Target: Pilus assembly protein from Enterobacteriaceae

Target sequence: MAFRLWQTGLHIQQDQVVIIALEHVRSRWSLRRWWQIPLVSGIVQQGQIIHLDALADALREWRRELPIQHCVRIAFPASKTLQKTLSRPALRLRESEQVEWITHSMAQSLDMEPETLCFDYLEHAHENLYCVTAARHHDVNLLSRLAKMLRLHLSAITPDASALQGFLPWLSAEEQCLAWYHGERWLWATRSAWGSCSTADAPSASQLASTLSYSSEQVVQCTAQAIATPHLDPWCTLSFQQPPLPACSDAFAVALGLALGER

Starting nanobody, numbered sequentially along its chain: QVQLVESGGGLVQAGGSLRLSCAASGFTVYLDQMAWYRQAPGKEREWVAAIEPGGGSTRYADSVKGRFTISRDNAKNTVYLQMNSLKPEDTAVYYCNVNRNQANLGYNRYWGQGTQVTVSA

Predicted starting complex, target first:
Amino acid sequence: MAFRLWQTGLHIQQDQVVIIALEHVRSRWSLRRWWQIPLVSGIVQQGQIIHLDALADALREWRRELPIQHCVRIAFPASKTLQKTLSRPALRLRESEQVEWITHSMAQSLDMEPETLCFDYLEHAHENLYCVTAARHHDVNLLSRLAKMLRLHLSAITPDASALQGFLPWLSAEEQCLAWYHGERWLWATRSAWGSCSTADAPSASQLASTLSYSSEQVVQCTAQAIATPHLDPWCTLSFQQPPLPACSDAFAVALGLALGER
Amino acid sequence: QVQLVESGGGLVQAGGSLRLSCAASGFTVYLDQMAWYRQAPGKEREWVAAIEPGGGSTRYADSVKGRFTISRDNAKNTVYLQMNSLKPEDTAVYYCNVNRNQANLGYNRYWGQGTQVTVSA
């Protein structure tokens, strides 16, 4: 039992927390468990944790059900991130100097104090560019504090839309983008990018596709519901599924993507 | 202050060519996603072409693939749409667009005023 690797994805939503634990054995993904934990109104509003202590209390019973050895990945709201392309400085910098330069450049671009940001980046040396994803340190730290309060072995804090990239191997060659509707927002992911979009700006999947500069056929909805447009049931990505399965299976798409990992 | 100004539209016979320009200010076209959209009378605005930041992979709507080319001139901070083999169904107002934060669409997204392209039979 202890020699089997399993991965847990945790997604905090406005009215619930959904959690999936997967086992990965010999290139196969099997459902180990799922949890759906209701939240009292007001703990989370529009992707923001308002009452951290109450959230931790809601999760304590679930925490007691985890094994001694575990690994948890927690979703971060993509709507609270900023993605920018930056020109790389001509002078080659050490990694600590690169981090400082990127932090200052992002803060200046955003008119924010540098110490309030954290980020991740990719260097495209051929194009002399950085592709930077930034978030407020406070918002990321709330998740780290939650993990500490619950004594979780936190392995990653991952943008929720980025977690959808785990399903892309199941798309056909013509299908470039996976989209997931949740609340009043779309989450979307491609091989190279991810993000969110308000339904006020894209009331339908067709309008989301246009906003992203794709044709409607290139955008696949992540849902278990049978619909006329291209769609992918995220649960069909698992090799083995132990019943019972959750009644609201679409709510688990991000948690499932987190548990699948980077592929 | 972000501004986009399209130019180069006009009347052209079928089979002809036009080059649209989008002069940008307040941001660097090389570092943001740029796109062209069009809107024919009585139809919804539709995407035509896009160019990604940096080295700039390009994408095209199926209706214009092989005929239209999006490009940019970083020194002039300008994006172009070269339209060849024009058809009457290409008649529309063409709009330039920039998306300045891909992770949260609708935030810092800007449009030009549009330029009319009319293709006669």
């Amino acid at each position: 039992m202890a020699f089997r690797l399993w991965q847990t994805g945790l997604h905090i939503q406005q009215d619930q927390v959904v959690i999936i634990a997967l086992e990965h054995v010999r290139s196969r993904w099997s459902l180990r468990r799922w949890w759906q934990i209701p939240l009292v109104s007001g703990i989370v509003q529009q992707g923001q944790i308002i009452h951290l202590d109450a959230l931790a209390d809601a999760l304590r019973e679930w925490r007691r059900e985890l094994p001694i050895q575990h690994c948890v990945r927690i979703a971060f709201p993509a709507s609270k991130t900023l993605q920018k392309t930056l020109s790389r400085p001509a002078l080659r910098l050490r990694e600590s100097e690169q981090v400082e330069w990127i932090t200052h450049s992002m803060a200046q671009s955003l008119d924010m104090e540098p110490e309030t940001l954290c980020f991740d980046y990719l260097e495209h040396a051929h194009e002399n560019l950085y592709c930077v994803t930034a978030a407020r340190h406070h918002d990321v730290n709330l998740l780290s504090r939650l993990a500490k309060m619950l004594r979780l072995h936190l392995s990653a804090i991952t943008p929720d839309a980025s977690a959808l990239q785990g399903f892309l191997p199941w798309l056909s060659a013509e299908e470039q983008c996976l989209a997931w509707y949740h609340g009043e927002r779309w989450l979307w992911a491609t091989r190279s990018a991810w993000g969110s979009c308000s339904t006020a700006d894209a009331p339908s999947a067709s309008q989301l596709a246009s906003t992203l500069s794709y044709s409607s056929e290139q955008v696949v909805q992540c849902t278990a519901q049978a619909i006329a447009t291209p769609h992918l049931d995220p649960w069909c990505t698992l090799s083995f599924q132990q019943p019972p399965l959750p009644a609201c299976s679409d709510a688990f798409a991000v948690a499932l993507g987190l548990a699948l990992g980077e592929r | 202050q972000v501004q986009l100004v399209e130019s180069g539209g006009g009347l052209v016979q079928a089979g002809g060519s036009l080059r649209l320009s989008c002069a940008a200010s307040g941001f660097t076209v090389y570092l943001d996603q740029m796109a062209w959209y069009r809107q024919a009378p009585g139809k919804e605005r539709e995407w035509v072409a896009a160019i990604e930041p940096g080295g700039g992979s390009t994408r095209y709507a199926d209706s214009v693939k092989g005929r239209f080319t999006i490009s940019r001139d970083n020194a002039k901070n300008t994006v172009y749409l070269q339209m060849n083999s024009l058809k009457p169904e290409d008649t529309a107002v063409y709009y330039c667009n920039v998306n300045r934060n891909q992770a949260n669409l609708g935030y810092n997204r800007y449009w030009g005023q549009g330029t009319q392209v009319t293709v006669s039979a």

All structures and binding outcomes here come from computer prediction, and none is a laboratory measurement.

## Candidate 1

What happens on changing glutamine 102 to aspartate and leucine 105 to tyrosine in the binder's CDR3 loop?

Prediction: The modelled interaction gets stronger, and this becomes the working design. As the binder shifts, position 102 leaves target Trp188, and position 105 leaves target Ser196, Cys197 and Leu212. Tyr105 instead lies against target Lys80, Leu82 and Arg136, hydrogen bonding to the last. A ring with a polar tip plausibly suits this mixed surface, though neither change is tested alone.

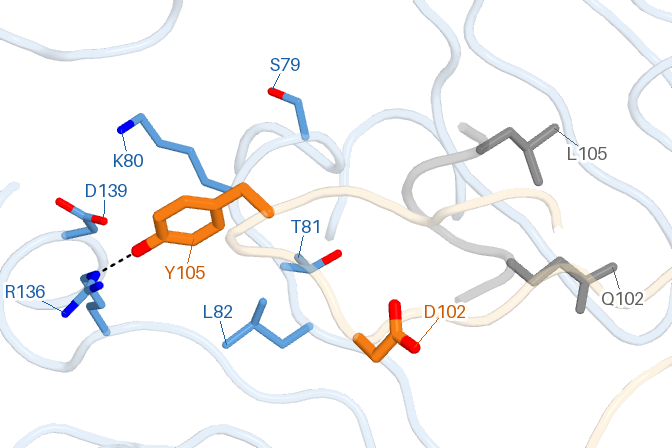
Leucine 105 to tyrosine and glutamine 102 to aspartate, overlaid in the new pose, with old side chains gray, new ones orange and target residues, including Lys80, Leu82 and Arg136, blue. These views use one predicted model apiece and draw its polar contacts as dashes; only those that persist from model to model count as bonds in the text.

## Candidate 2

What does changing asparagine 101 to alanine do in CDR3?

Prediction: It is predicted to boost binding and is kept. Ala101 gives up a hydrogen bond to the backbone of target Gln83, retains its own backbone bond to target Lys84, and rests against target Leu82. A small nonpolar group may fit better beside that leucine.

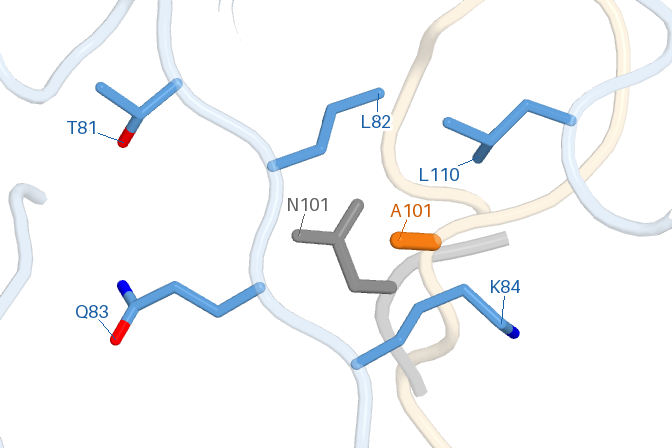
Asparagine 101 to alanine, with target Leu82, Gln83 and Lys84.

## Candidate 3

How does alanine 35 to proline fare in CDR1?

Prediction: It brings a predicted gain and joins the working design. Alanine has no lasting target contact and proline only grazes target Ser213, so contacts explain little. Proline may help by restricting the backbone.

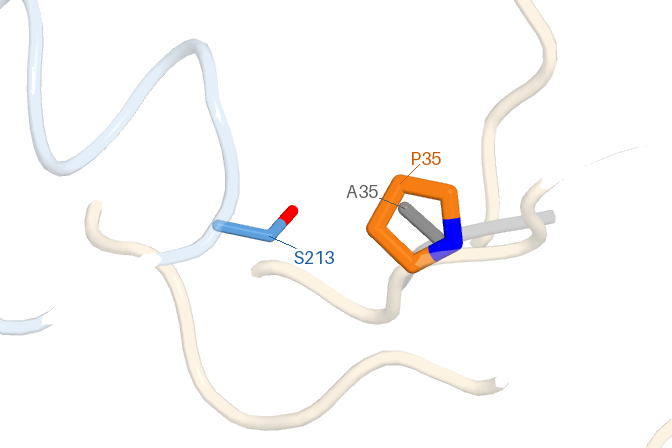
Alanine 35 to proline, with target Ser213.

## Candidate 4

What follows from changing aspartate 102 to asparagine in CDR3?

Prediction: The result is a poorer predicted binder, so Asp102 stays. Both residues merely brush the target around Leu110, but binder Tyr105 loses its contact with target Leu117. Removing the charge may subtly reposition the loop.

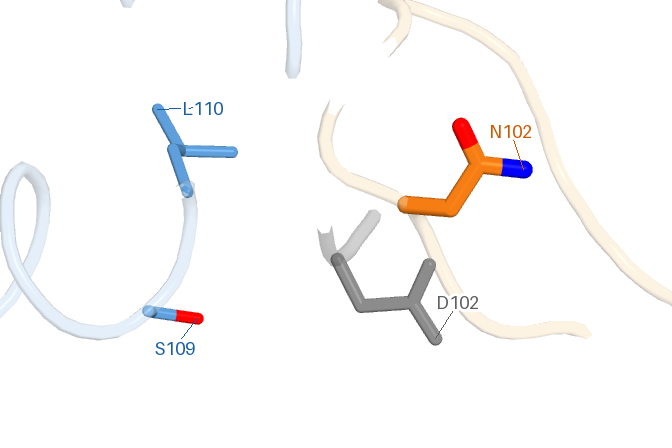
Aspartate 102 to asparagine, with target Ser109 and Leu110.

## Candidate 5

What about glycine 106 to phenylalanine in CDR3?

Prediction: The predicted loss is large, and glycine stays. Gly106 lightly touches target Leu82, whereas the variant cannot be placed reliably on the target. The loop may need glycine's flexibility or lack room for a ring.

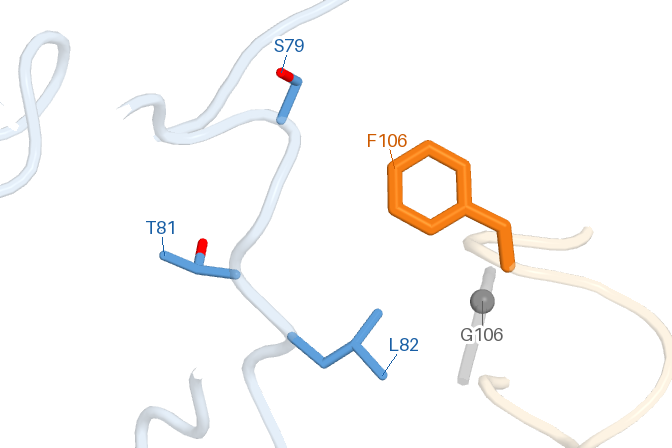
Glycine 106 to phenylalanine, overlaid on the earlier pose, with target Ser79, Thr81 and Leu82.

## Candidate 6

How do arginine 59 to tyrosine in CDR2 and tyrosine 105 to tryptophan in CDR3 fare together?

Prediction: They are predicted to diminish binding and are dropped. Arg59 hydrogen bonds to the backbone of target Leu212 and Ser213 and lies against Ser213 and Tyr214, while Tyr59 holds no steady contact. Trp105 still nestles among target Leu82, Met112 and Leu117 but lacks tyrosine's bonds to the backbone of target Lys80 and Arg136. Either loss could be responsible.

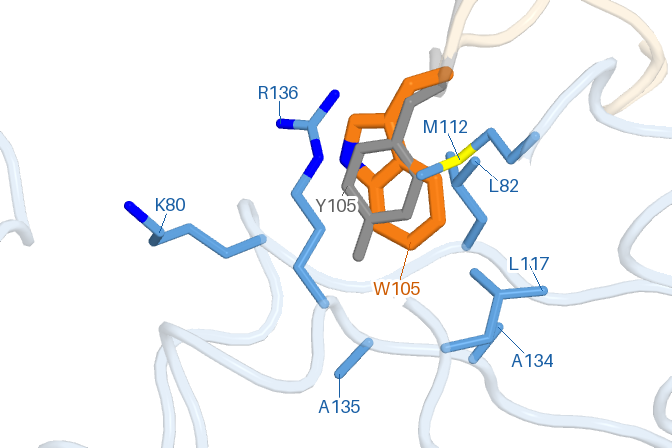
Tyrosine 105 to tryptophan, with target Lys80, Leu82, Met112 and Arg136.

## Candidate 7

What comes of leucine 31 to glutamate in CDR1 with glycine 55 to histidine in CDR2?

Prediction: Modelled binding is about the same, and neither is kept. Leu31 lies against target Thr85 and Leu86, while Glu31 contacts Leu86 and hydrogen bonds to target Ser87. His55 preserves the backbone bond to target Glu127, but binder Arg59 loses its bond to target Leu212. Gains and losses may cancel.

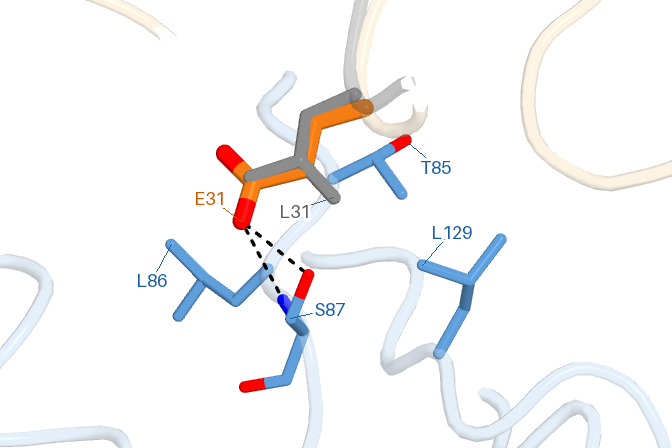
Leucine 31 to glutamate, with target Thr85, Leu86 and Ser87.

## Candidate 8

What happens with glutamine 33 to glutamate in CDR1 and tyrosine 105 to leucine in CDR3?

Prediction: The modelled interaction gets weaker, so the working design stands. Position 33 skims target Leu212 and Ser213 either way. Leu105 keeps much of the packing but has no hydroxyl to bond with the backbone of target Lys80 and Arg136. That is a plausible cause, although the new charge at 33 may contribute.

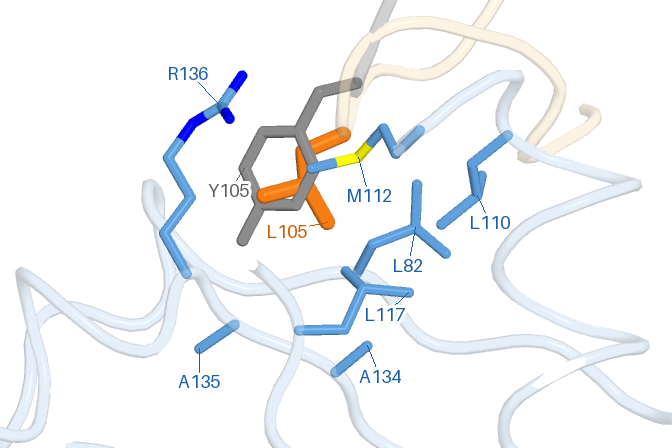
Tyrosine 105 to leucine, with target Leu82, Met112 and Arg136.

## Candidate 9

How does the binder respond to changing tyrosine 30 to leucine in CDR1?

Prediction: It becomes a far poorer predicted binder, and Tyr30 stays. Tyrosine leans on target Leu129 and hydrogen bonds to the backbone of target Glu127. Leucine does neither and the pose shifts, suggesting that tyrosine anchors this loop.

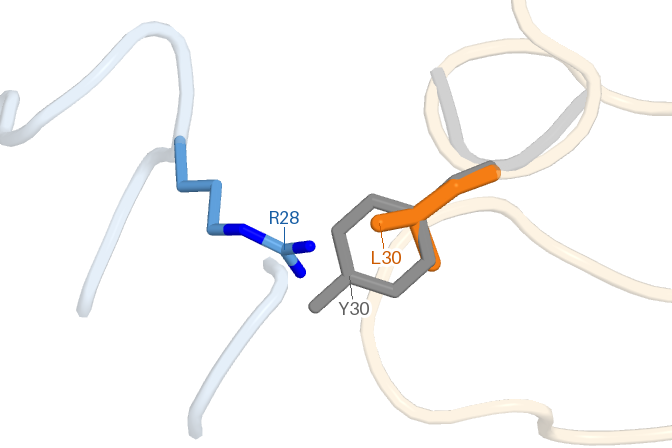
Tyrosine 30 to leucine, overlaid in the new pose, with target Arg28.

## Candidate 10

What does glutamine 33 to leucine do in CDR1?

Prediction: It is predicted to boost binding and is carried forward. Glutamine grazes target Leu212 and Ser213, and leucine only Ser213, so the contacts do not explain the gain.

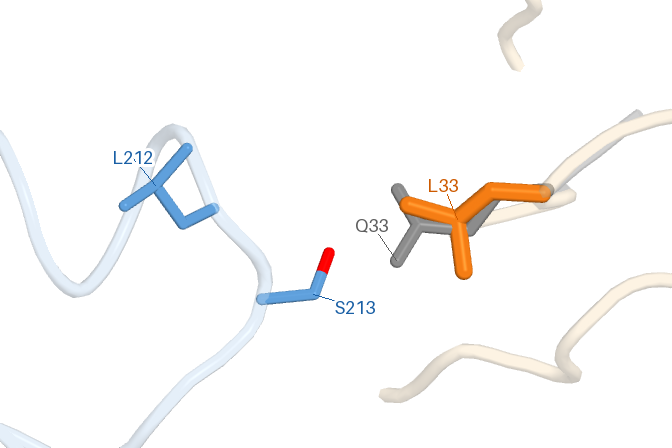
Glutamine 33 to leucine, with target Leu212 and Ser213.

## Candidate 11

What about glycine 55 to serine in CDR2?

Prediction: Predicted binding holds roughly level, and glycine stays. The backbone bond to target Glu127 fades to a light touch, while binder Asp102 gains a salt bridge with target Lys84, which may compensate.

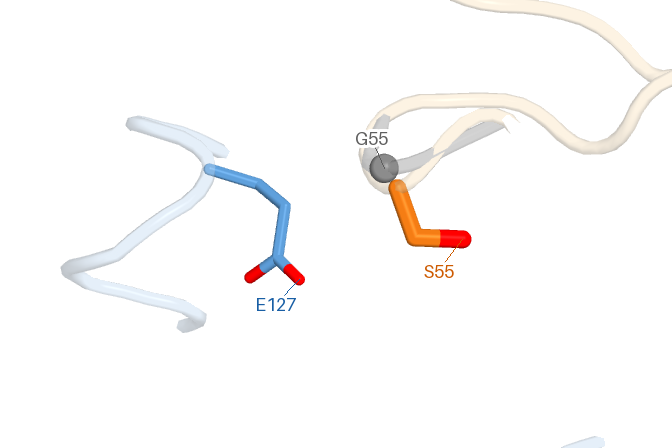
Glycine 55 to serine, with target Glu127.

## Candidate 12

How does asparagine 104 to aspartate fare in CDR3?

Prediction: The modelled interaction is essentially unchanged, so Asn104 remains. A faint contact with target Leu110 becomes a hydrogen bond between backbones. However, the new negative charge sits near target Asp111, and repulsion may offset that bond.

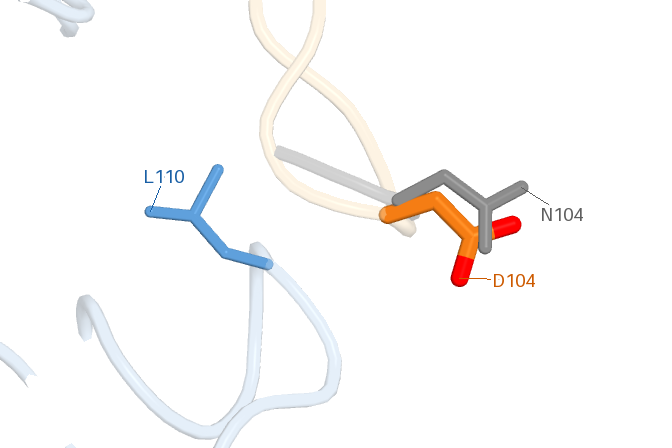
Asparagine 104 to aspartate, with target Leu110.

## Candidate 13

What follows from asparagine 104 to glutamine with tyrosine 107 to arginine, both in CDR3?

Prediction: There is a large predicted loss, and both are discarded. Tyr107 rests on target Leu82 and bonds to the backbone of target Gln83, whereas arginine only brushes Gln83. Gln104 has no lasting contact, and binder Ala101 and Tyr105 also lose their packing against Leu82. Removing the ring may unsettle this cluster, though the two changes are not separated.

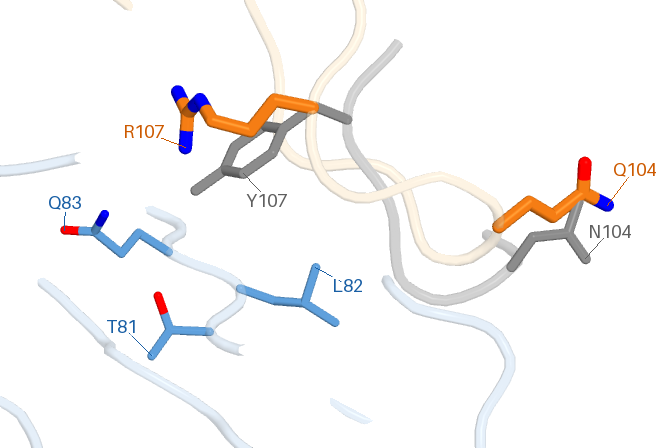
Tyrosine 107 to arginine and asparagine 104 to glutamine, with target Thr81, Leu82 and Gln83.

## Candidate 14

What does arginine 59 to methionine do in CDR2?

Prediction: It is predicted to diminish binding sharply and is not kept. No reliable pose emerges. Methionine is long and flexible, but its side chain cannot donate arginine's hydrogen bonds to the backbone of target Leu212 and Ser213, a likely reason.

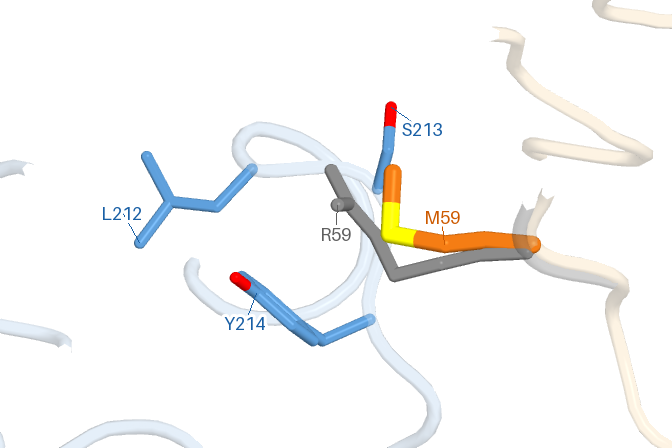
Arginine 59 to methionine, overlaid on the earlier pose, with target Leu212, Ser213 and Tyr214.

## Candidate 15

What comes of arginine 100 to isoleucine in CDR3?

Prediction: Modelled binding hardly moves, and Arg100 stays. Isoleucine removes a positive charge near target Lys84 and makes only glancing contact with it, suggesting that the neighboring like charges cost little.

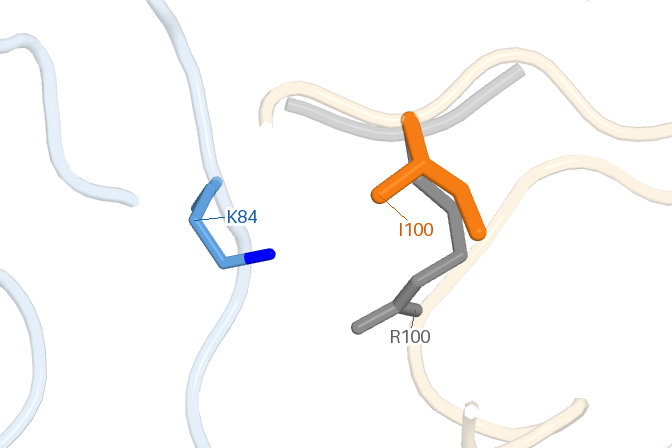
Arginine 100 to isoleucine, with target Lys84.

## Candidate 16

How do arginine 59 to leucine in CDR2 and asparagine 104 to leucine in CDR3 fare together?

Prediction: The modelled interaction gets much weaker, and neither is adopted. The binder's placement becomes uncertain. Asn104 only skims target Leu110, so losing arginine's bonds to the target backbone seems the likelier cause, though Leu104 may add to it.

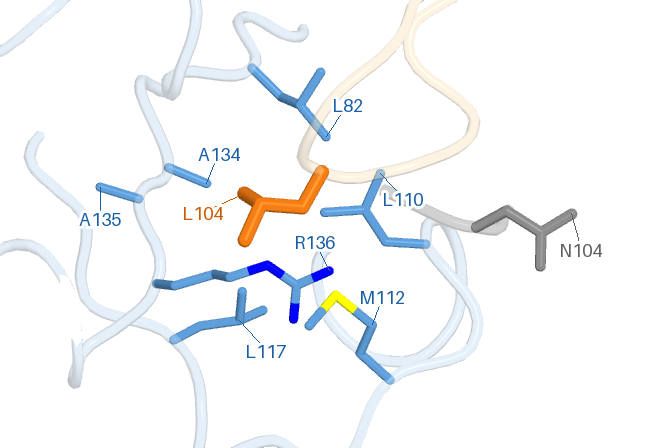
Asparagine 104 to leucine, overlaid on the earlier pose, with target Leu82, Leu110 and Met112.

## Candidate 17

What does arginine 59 to tyrosine do on its own in CDR2?

Prediction: It gives a large predicted loss, and Arg59 stays. The variant finds no dependable pose, so this change is unfavorable without the tryptophan of candidate 6. Tyrosine's rigid ring and single hydroxyl apparently cannot reproduce arginine's hold on the backbone of target Leu212 and Ser213.

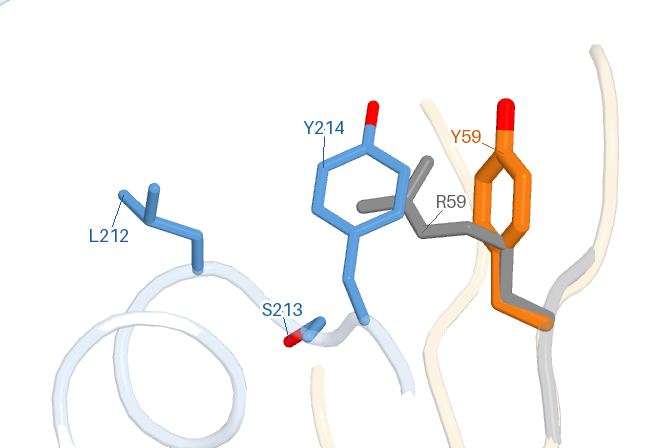
Arginine 59 to tyrosine, overlaid on the earlier pose, with target Leu212, Ser213 and Tyr214.

## Which design is best overall?

Candidate 10 is, and it is a far better predicted binder than the start, with a confidently modelled interface. It carries glutamine 33 to leucine, alanine 35 to proline, asparagine 101 to alanine, glutamine 102 to aspartate and leucine 105 to tyrosine.

Final sequence: QVQLVESGGGLVQAGGSLRLSCAASGFTVYLDLMPWYRQAPGKEREWVAAIEPGGGSTRYADSVKGRFTISRDNAKNTVYLQMNSLKPEDTAVYYCNVNRADANYGYNRYWGQGTQVTVSA

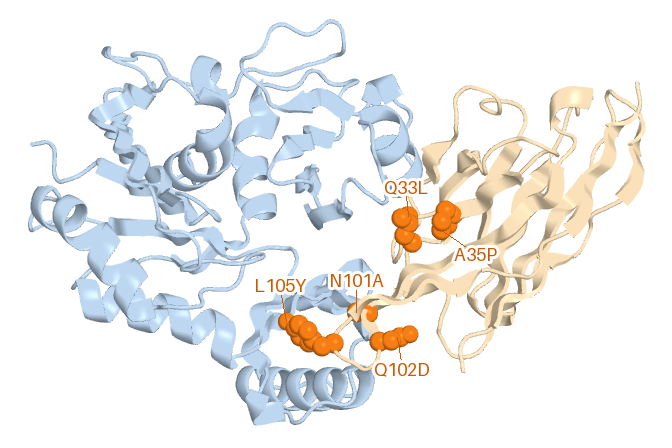
The final complex, with the target pale blue, the binder pale orange and side chains that differ from the start as orange spheres.

## What does this target want from a binder?

The predictions favor side chains that pack against the target while hydrogen bonding to its backbone. Binder Tyr30 does this at target Glu127 and Leu129, and binder Arg59 along target Leu212 to Tyr214, beside framework residues Tyr37 and Trp47. Binder Tyr105 and Tyr107 do the same around target Leu82, although their evidence comes from paired changes.

In the binder, the predictions also favor small residues at 101 and 106, along with Leu33, Pro35 and Asp102, which have little direct contact. Positions 31, 55, 100 and 104 tolerate some changes without predicted benefit. The changes to avoid are those that replace Arg59, put bulk at 106, or remove the ring or hydroxyl of the tyrosines at 30, 105 and 107.